# Reading a minibinder interface on leucyl/phenylalanyl-tRNA--protein transferase

The starting design is a 68-residue minibinder that lays two helices against its target, bacterial leucyl/phenylalanyl-tRNA--protein transferase. All structures and binding effects here are model predictions, and none is an experimental finding.

Target: MADSRNGELGWYLPKYRGIIEPERFHIPRRLAKTIRQRRFRVTVNIAFADVIRACAEPAPGREDTWISDEIIALYQELHDTGFAHSIECWQGGKLVGGLYGIAIRGLFAGESMFSRTRDASKVALVELVQRLRAGGFTLLDTQFYTPHLGQFGAIEIPDEAYQVRLQRALMTDARFPVGSLFDGG

Starting design: QRRDFFRFFASDRFRRLRRAAARARRLYEIARQAASRSGDPGYRVLLRIFKKEFKRNARFLARFRRRQ

Folding the sequences together gives this model.
């Protein structure tokens, strides 16, 4: 145990990146059932501020969030100018999950997600990837790999391989669809 | 179970700040590459915002190190 690739050196060095290729995205059978049963109402871009604040609140437990407030304002500006997008999951009129990220050509850079109810963030992820496919995106950057994301087809790749995919994505003229994608009804 | 699956998992605030700064810098470099391929002035907004983000994180890292 003197040297672990999953230790501080491994995660500190940007040698490994988590990605999802939208065309290889996998929806686990149980989650597909949850979606068909319409247990969540899913929307896009109608509550960006609430989503980013929800993502900031659970993870660090920090009451001093002035860093978060300044960052939130910057991301709100990215949202207002059409680069940042949010997906919201609602249950009983309450925001119970969501995610946000930034669209740059064929790249979607996933920033953060939250879930207050089982499966809510997973449903948001499914919606995200469906929209990325429809919009012509070729790369979803998840920052790093987790086994949880692996069940959806996420992979961990070396930075060299990531750069190849990134260059292809930056040459792709993709557009994030914000309106009705398909009869979700 | 509620989780944040896109965030870095770190044991302390310093590591989280370091990761946030590195990510913002990489996003700035990505935006610069996108801007060089396109004449769209909208990428100036993207560049400005990511530059602000990583500069803020770098200042907090510097302040944090002085406490160490």
């Amino acid at each position: 145990m003197a040297d672990s690739r999953n230790g501080e050196l491994g995660w500190y060095l940007p040698k490994y990146r988590g990605i999802i290729e939208p065309e290889r995205f996998h929806i686990p059978r149980r989650l597909a059932k949850t979606i068909r049963q319409r247990r969540f109402r899913v929307t896009v871009n109608i509550a960006f501020a609430d989503v980013i604040r929800a993502c900031a609140e659970p993870a660090p437990g920090r009451e001093d969030t002035w860093i978060s407030d300044e960052i939130i304002a910057l991301y709100q500006e990215l949202h207002d100018t059409g680069f940042a997008h949010s997906i919201e999951c609602w249950q009983g009129g309450k925001l119970v999950g969501g995610l946000y990220g930034i669209a740059i050509r064929g790249l979607f850079a996933g920033e953060s997600m939250f879930s207050r109810t089982r499966d809510a963030s997973k449903v948001a992820l499914v919606e995200l990837v469906q929209r990325l496919r429809a919009g012509g995106f070729t790369l979803l950057d998840t920052q790093f790999y987790t086994p949880h994301l692996g069940q959806f087809g996420a992979i961990e790749i070396p930075d060299e391989a990531y750069q190849v995919r990134l260059q292809r994505a930056l040459m792709t003229d993709a557009r994030f669809p914000v309106g009705s994608l398909f009869d979700g009804g | 179970q509620r989780r944040d699956f896109f965030r870095f998992f770190a044991s302390d605030r310093f590591r989280r700040l370091r990761r946030a700064a590195a990510r913002a810098r990489r996003l700035y470099e990505i935006a610069r590459q996108a801007a060089s391929r396109s004449g769209d002035p909208g990428y100036r907004v993207l560049l400005r915002i990511f530059k602000k983000e990583f500069k803020r994180n770098a200042r907090f890292l510097a302040r944090f190190r002085r406490r160490q």

On binder helix 1, Arg23 forms salt bridges with the target's Glu111 and Asp141, and Ile30 rests on a nonpolar patch around the target's Leu107, Leu166 and Leu170. Binder helix 2 runs along the target helix bearing Glu70, Leu74, Tyr75 and Leu78. Each step mutates the best design so far, called the parent, and is compared with it.

## The middle of helix 2 and the end of helix 1

In step 1, p.Phe50Tyr lowers predicted binding sharply. The binder's Phe50 packs against the target's Leu78 and Ile102. Tyrosine gives up that packing and hydrogen-bonds to the target's Tyr75, while the pose shifts and neighbouring binder residues lose contacts too. A hydroxyl is costly to bury among hydrocarbons, so the likely reading is that this site suits a plain nonpolar ring. Phe50 stays.

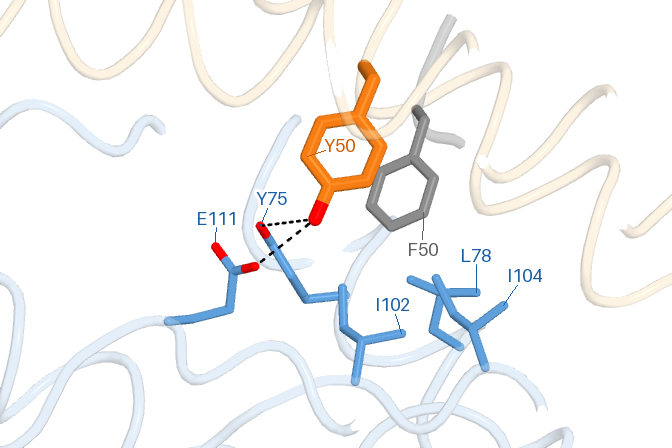
p.Phe50Tyr, with the old side chain in gray, the new one in orange, and target residues including Tyr75, Leu78 and Ile102 in blue. The close-ups each come from a single predicted structure, whose polar contacts are dashed; the discussion ignores those that don't recur across predictions.

Step 2 evaluates p.Glu53Ile, and this binder is predicted to bind more strongly than the parent. The binder's Glu53 lies against the target's Ile71 and Tyr75, hydrogen-bonding to the latter. Isoleucine packs on the target's Leu74 and Tyr75, and the pose adjusts. A carboxylate sheds water reluctantly, and one hydrogen bond probably does not repay that cost on such an oily surface. The Ile53 design becomes the parent.

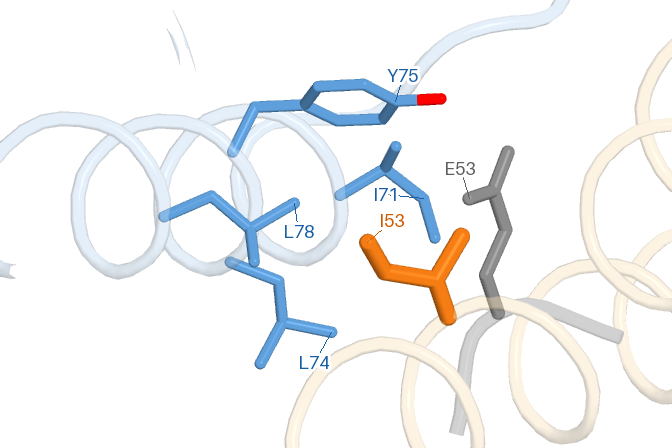
p.Glu53Ile beside the target's Ile71, Leu74, Tyr75 and Leu78.

Under p.Ala34Tyr/p.Ser38Tyr, step 3, modelled affinity for the target goes down. The binder's Ala34, in helix 1, and Ser38, in the following loop, only graze the target near its Arg105. Tyr34 packs on and hydrogen-bonds to that arginine, while Tyr38 just brushes the target's Met171. However, the pose moves and the binder's Ile30 loses the target's Leu107. The added bulk may push the helix off its seat, though neither mutation can be blamed separately. Both are dropped.

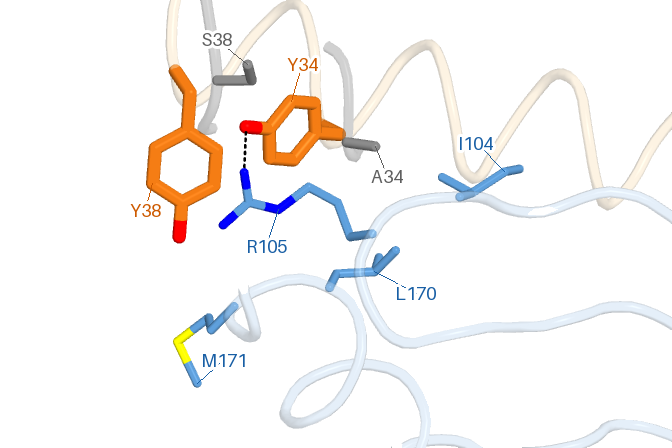
p.Ala34Tyr/p.Ser38Tyr with the target's Ile104, Arg105, Leu170 and Met171.

## Along helix 1

Introduced in step 4, p.Phe6Tyr is a neutral change for predicted binding. In the current parent, binder position 6, near the start of helix 1, has no lasting contact with the target, and tyrosine finds none either. The extra hydroxyl presumably has little to help or disturb. The parent is retained.

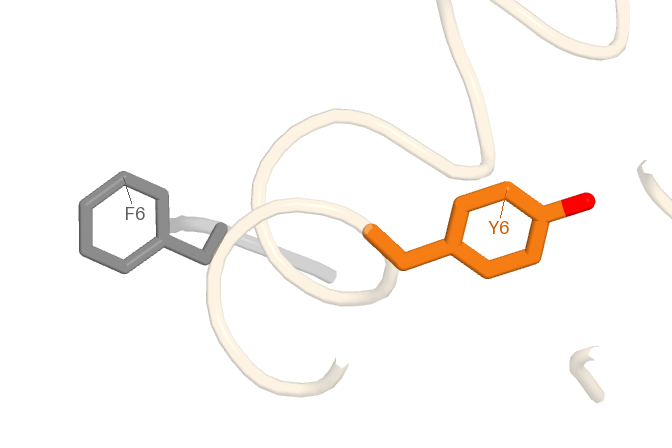
p.Phe6Tyr, with the old binder laid onto the new pose and no target residue near enough to draw.

I'd call p.Phe8Arg, step 5, neutral for computed binding. Neither side chain at binder position 8 engages the target consistently, which probably explains why even a switch from aromatic to charged goes unnoticed. Phe8 remains.

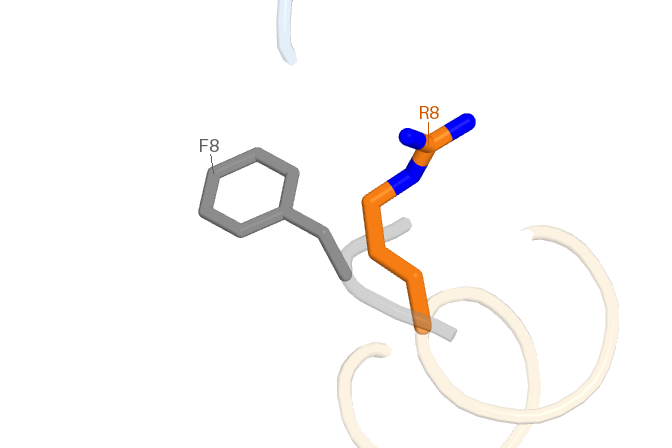
p.Phe8Arg, with no target residue close enough to show.

Step 6 flags p.Arg37Leu as possibly making no difference to predicted affinity. At the end of helix 1, the binder's Arg37 hydrogen-bonds to the target's Gln167. Leucine cannot do that, but packs on the target's Leu170 and Met171. This looks like an even trade of a polar contact for nonpolar ones, and it is not adopted.

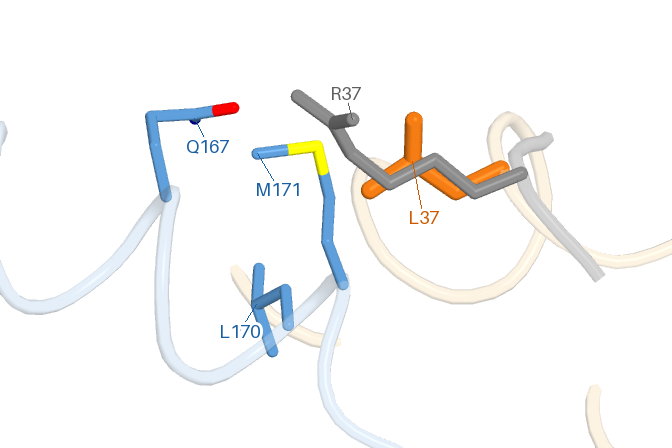
p.Arg37Leu near the target's Gln167, Leu170 and Met171.

In step 7, p.Arg37His keeps modelled binding steady. Histidine also gives up the hydrogen bond to the target's Gln167 and rests on its Leu170 and Met171. With a polar amide and nonpolar side chains both within reach, this patch seems to accept quite different partners. The binder keeps Arg37.

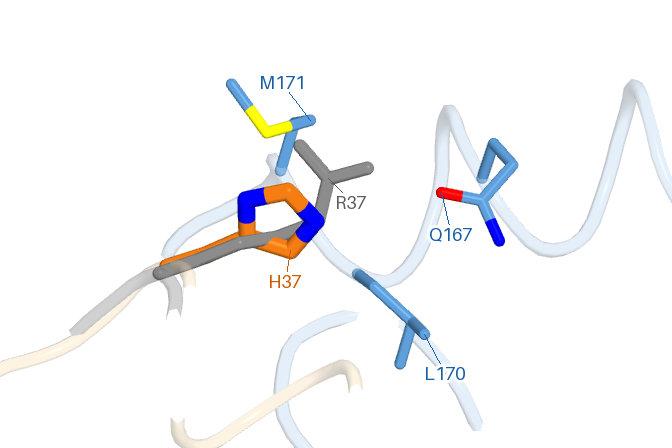
p.Arg37His with the target's Gln167, Leu170 and Met171.

Step 8 evaluates p.Arg23Asn, which is predicted to bind about as strongly as the parent. The binder's Arg23 forms salt bridges with the target's Glu111 and Asp141, hydrogen-bonds to the backbone of its Gly110 and packs on its Gln143. The shorter asparagine manages only a hydrogen bond to Glu111. The binder's Arg26 picks up the bridge to Asp141, which may compensate, although the original network may simply be worth less than it looks. The parent stands.

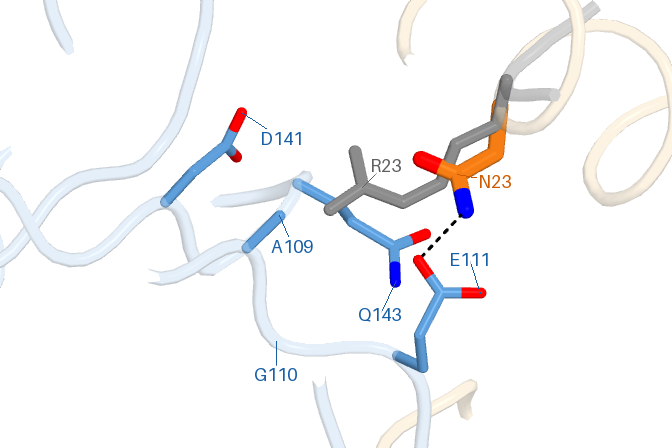
p.Arg23Asn among the target's Gly110, Glu111, Asp141 and Gln143.

## The outer reaches of the helices

Under p.Phe60Met, step 9, computed affinity holds steady. Far along helix 2, the binder's Phe60 leans on the target's Ser68, whereas methionine makes no persistent contact and the pose shifts. A small polar serine offers a ring little nonpolar surface, so there is probably little to lose. The mutation is left behind.

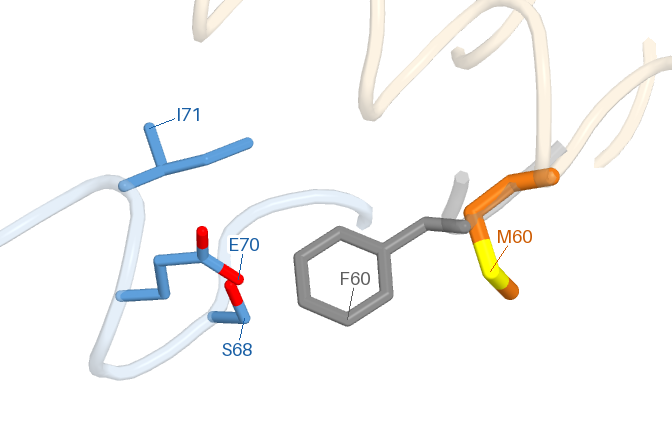
p.Phe60Met near the target's Ser68, Glu70 and Ile71.

Introduced in step 10, p.Phe9Leu is expected to be a neutral change for binding. The binder's Phe9, early in helix 1, has no stable partner on the target, and leucine merely skims the target's Arg62. One nonpolar side chain replaces another at the fringe, and the parent is unchanged.

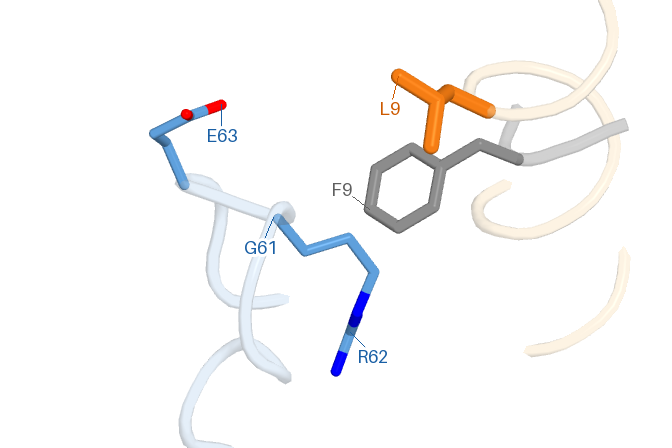
p.Phe9Leu beside the target's Gly61, Arg62 and Glu63.

I'd call p.Phe9His/p.Arg16Gly, step 11, neutral for predicted binding. Unlike Phe9, the binder's His9 packs on the target's Ile67 and Tyr100 and hydrogen-bonds to that tyrosine. Glycine at binder position 16 loses the packing of arginine against the target's Trp66. The pose shifts, bringing the binder's Phe5 and Phe6 into contact while Ala20 and Ala22 lose theirs. Gains and losses may cancel, or this stretch of helix 1 may contribute little in either pose. Neither mutation is carried forward.

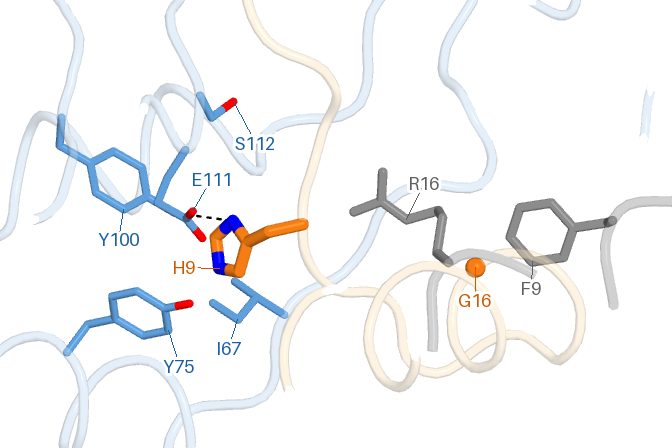
p.Phe9His/p.Arg16Gly, with the old binder laid onto the new pose, near the target's Ile67, Tyr75 and Tyr100.

## Around the target's Arg105 and Gln143

Step 12 flags p.Tyr43Glu/p.Leu46Met as a possible gain in predicted affinity. Both positions lie early in helix 2. The binder's Tyr43 packs on the target's Phe83 and Arg105 and hydrogen-bonds to the Arg105 backbone. Glutamate keeps the packing and replaces that bond with a salt bridge to the arginine side chain. The binder's Leu46 touches the target's Phe83 and Ile104, and the longer, more flexible methionine also reaches the target's Leu78.

Charge pairing and fuller nonpolar packing are both plausible reasons, but the mutations arrive together, so neither can take the credit alone. Both enter the new parent.

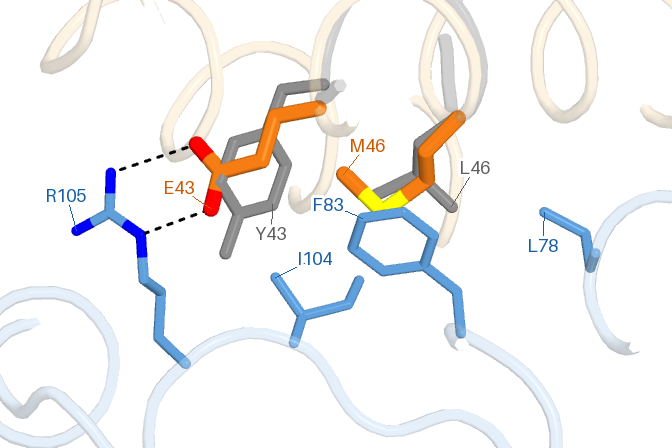
p.Tyr43Glu/p.Leu46Met against the target's Leu78, Phe83, Ile104 and Arg105.

In step 13, p.Asp4Gly leaves modelled binding where it is. Binder position 4, at the tip of helix 1, holds no steady contact with the target as either residue. Glycine tends to loosen a helix, but that apparently matters little so near the terminus. Asp4 stays.

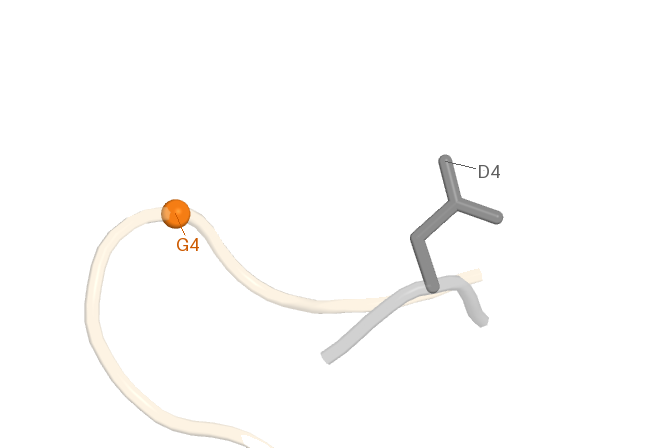
p.Asp4Gly, with the old binder laid onto the new pose and no target residue within drawing range.

Step 14 evaluates p.Arg19His, and the expected binding matches the parent's. Midway along helix 1, the binder's Arg19 lies against the target's Trp11, while histidine only glances off the target's Tyr12 and Gln143. Arginine can interact favorably with an aromatic ring, but this pairing seems dispensable. The parent is kept.

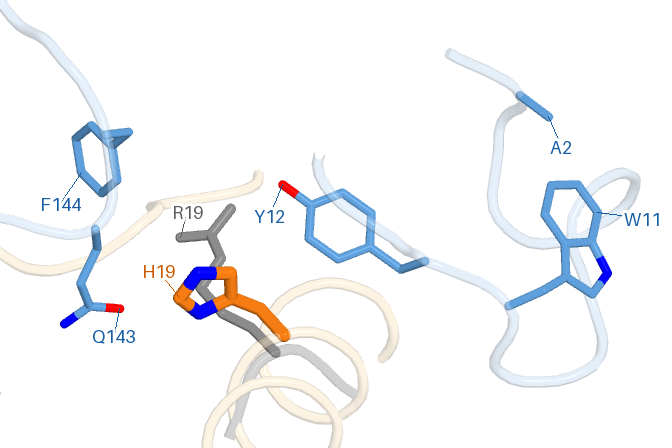
p.Arg19His near the target's Trp11, Tyr12 and Gln143.

Under p.Arg23Glu, step 15, predicted affinity holds steady despite the charge reversal. The binder's Arg23 pairs with the target's Glu111 and Asp141, but also sits close to the target's like-charged Arg17. In a shifted pose, glutamate gives up the acidic partners, forms a salt bridge with Arg17 and still packs on the target's Gln143. Together with the asparagine result, this suggests a site of mixed charge that offers a partner to each of these polar side chains. Arg23 is retained.

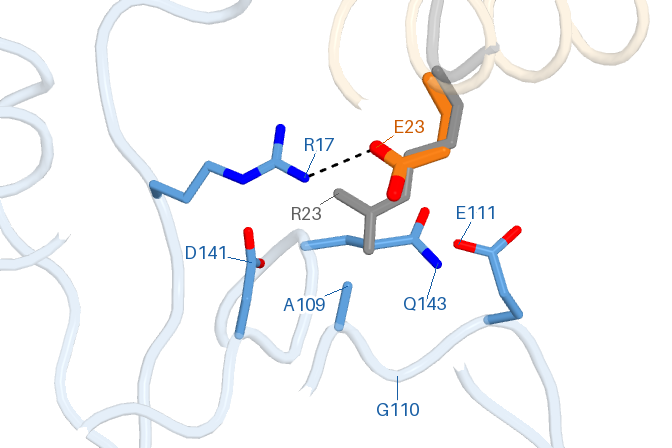
p.Arg23Glu among the target's Arg17, Glu111, Asp141 and Gln143.

Introduced in step 16, p.Arg19Tyr is a neutral change for computed binding. Tyrosine gives up arginine's contact with the target's Trp11, packs on its Tyr12 and Gln143, and hydrogen-bonds to Gln143. The binder's Arg18 meanwhile loses its hydrogen bond to Tyr12. Since the lightly touching histidine fares the same, contacts at binder position 19 seem to count for little. The mutation is not taken up.

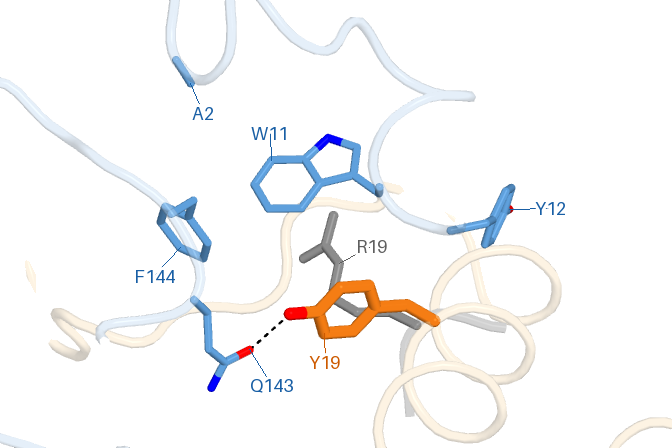
p.Arg19Tyr beside the target's Trp11, Tyr12 and Gln143.

## Helix 2 along the target's Glu70 to Leu78

I'd call p.Ile49His, step 17, a loser for predicted binding. The binder's Ile49 spans the target's Leu74, Glu77 and Leu78, whereas histidine retains only Leu74. The pose shifts, and contacts on helix 1 rearrange as well. A flat, polar imidazole probably fits these leucines less well than a branched hydrocarbon does. Ile49 stays.

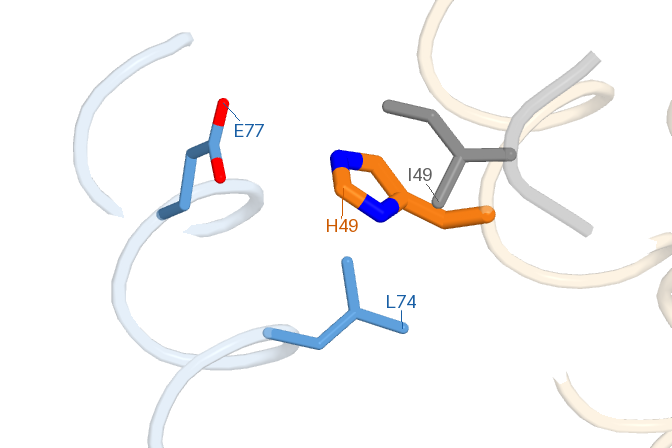
p.Ile49His, with the old binder laid onto the new pose, next to the target's Leu74 and Glu77.

Step 18 flags p.Arg56Met as possibly having no effect on modelled affinity. The binder's Arg56 packs on the target's Glu70 and Ile71 and forms a salt bridge with Glu70. Methionine preserves the packing without the charge. Water competes well for surface ion pairs, which may be why the bridge is not missed. The parent is retained.

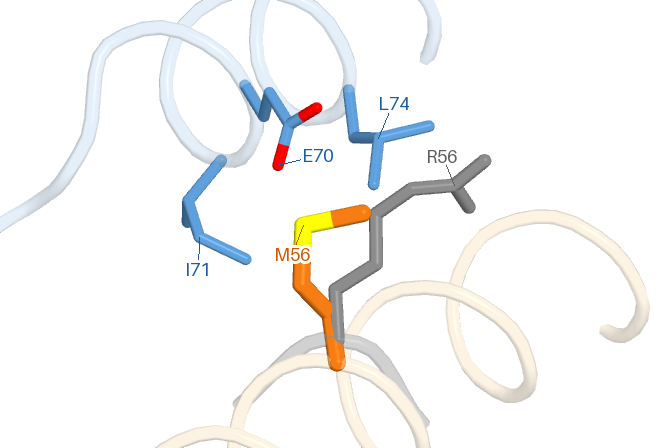
p.Arg56Met with the target's Glu70, Ile71 and Leu74.

## What the target favors

The best design overall is the one from step 12, carrying p.Tyr43Glu/p.Leu46Met/p.Glu53Ile. It is predicted to bind far better than the starting design, and its interface is modelled with confidence.

Final design: QRRDFFRFFASDRFRRLRRAAARARRLYEIARQAASRSGDPGERVMLRIFKKIFKRNARFLARFRRRQ

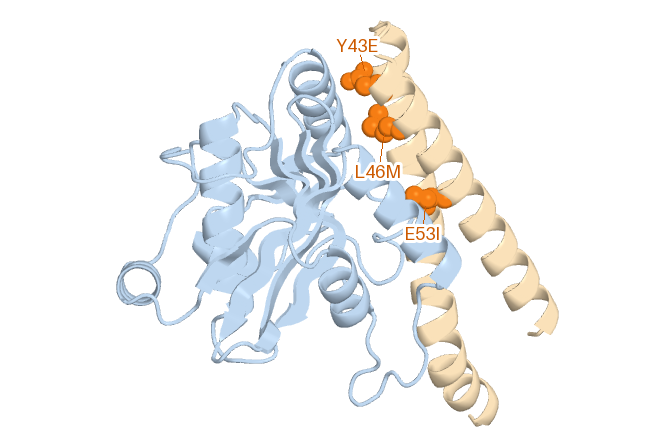
The whole final complex, with the target in pale blue, the binder in pale orange, and side chains that differ from the start as orange spheres.

The predictions favor a nonpolar face on binder helix 2, set against the target's Leu74, Tyr75, Leu78 and Ile102. That means branched hydrocarbons at binder positions 49 and 53 and phenylalanine at 50. They also favor Glu43 and Met46 as a pair, with the acid beside the target's Arg105 and the flexible nonpolar chain across its Leu78, Phe83 and Ile104. On helix 1, the binder's Ile30 covers the target's Leu107, Leu166 and Leu170, though its importance is not tested directly.

Binder positions 19, 23, 37, 56 and 60 tolerate the replacements tried, as does the start of helix 1, with no predicted gain. What the predictions disfavor is paired bulky rings at binder positions 34 and 38, and polar groups at 49, 50 or 53, even those that make a hydrogen bond to the target's Tyr75.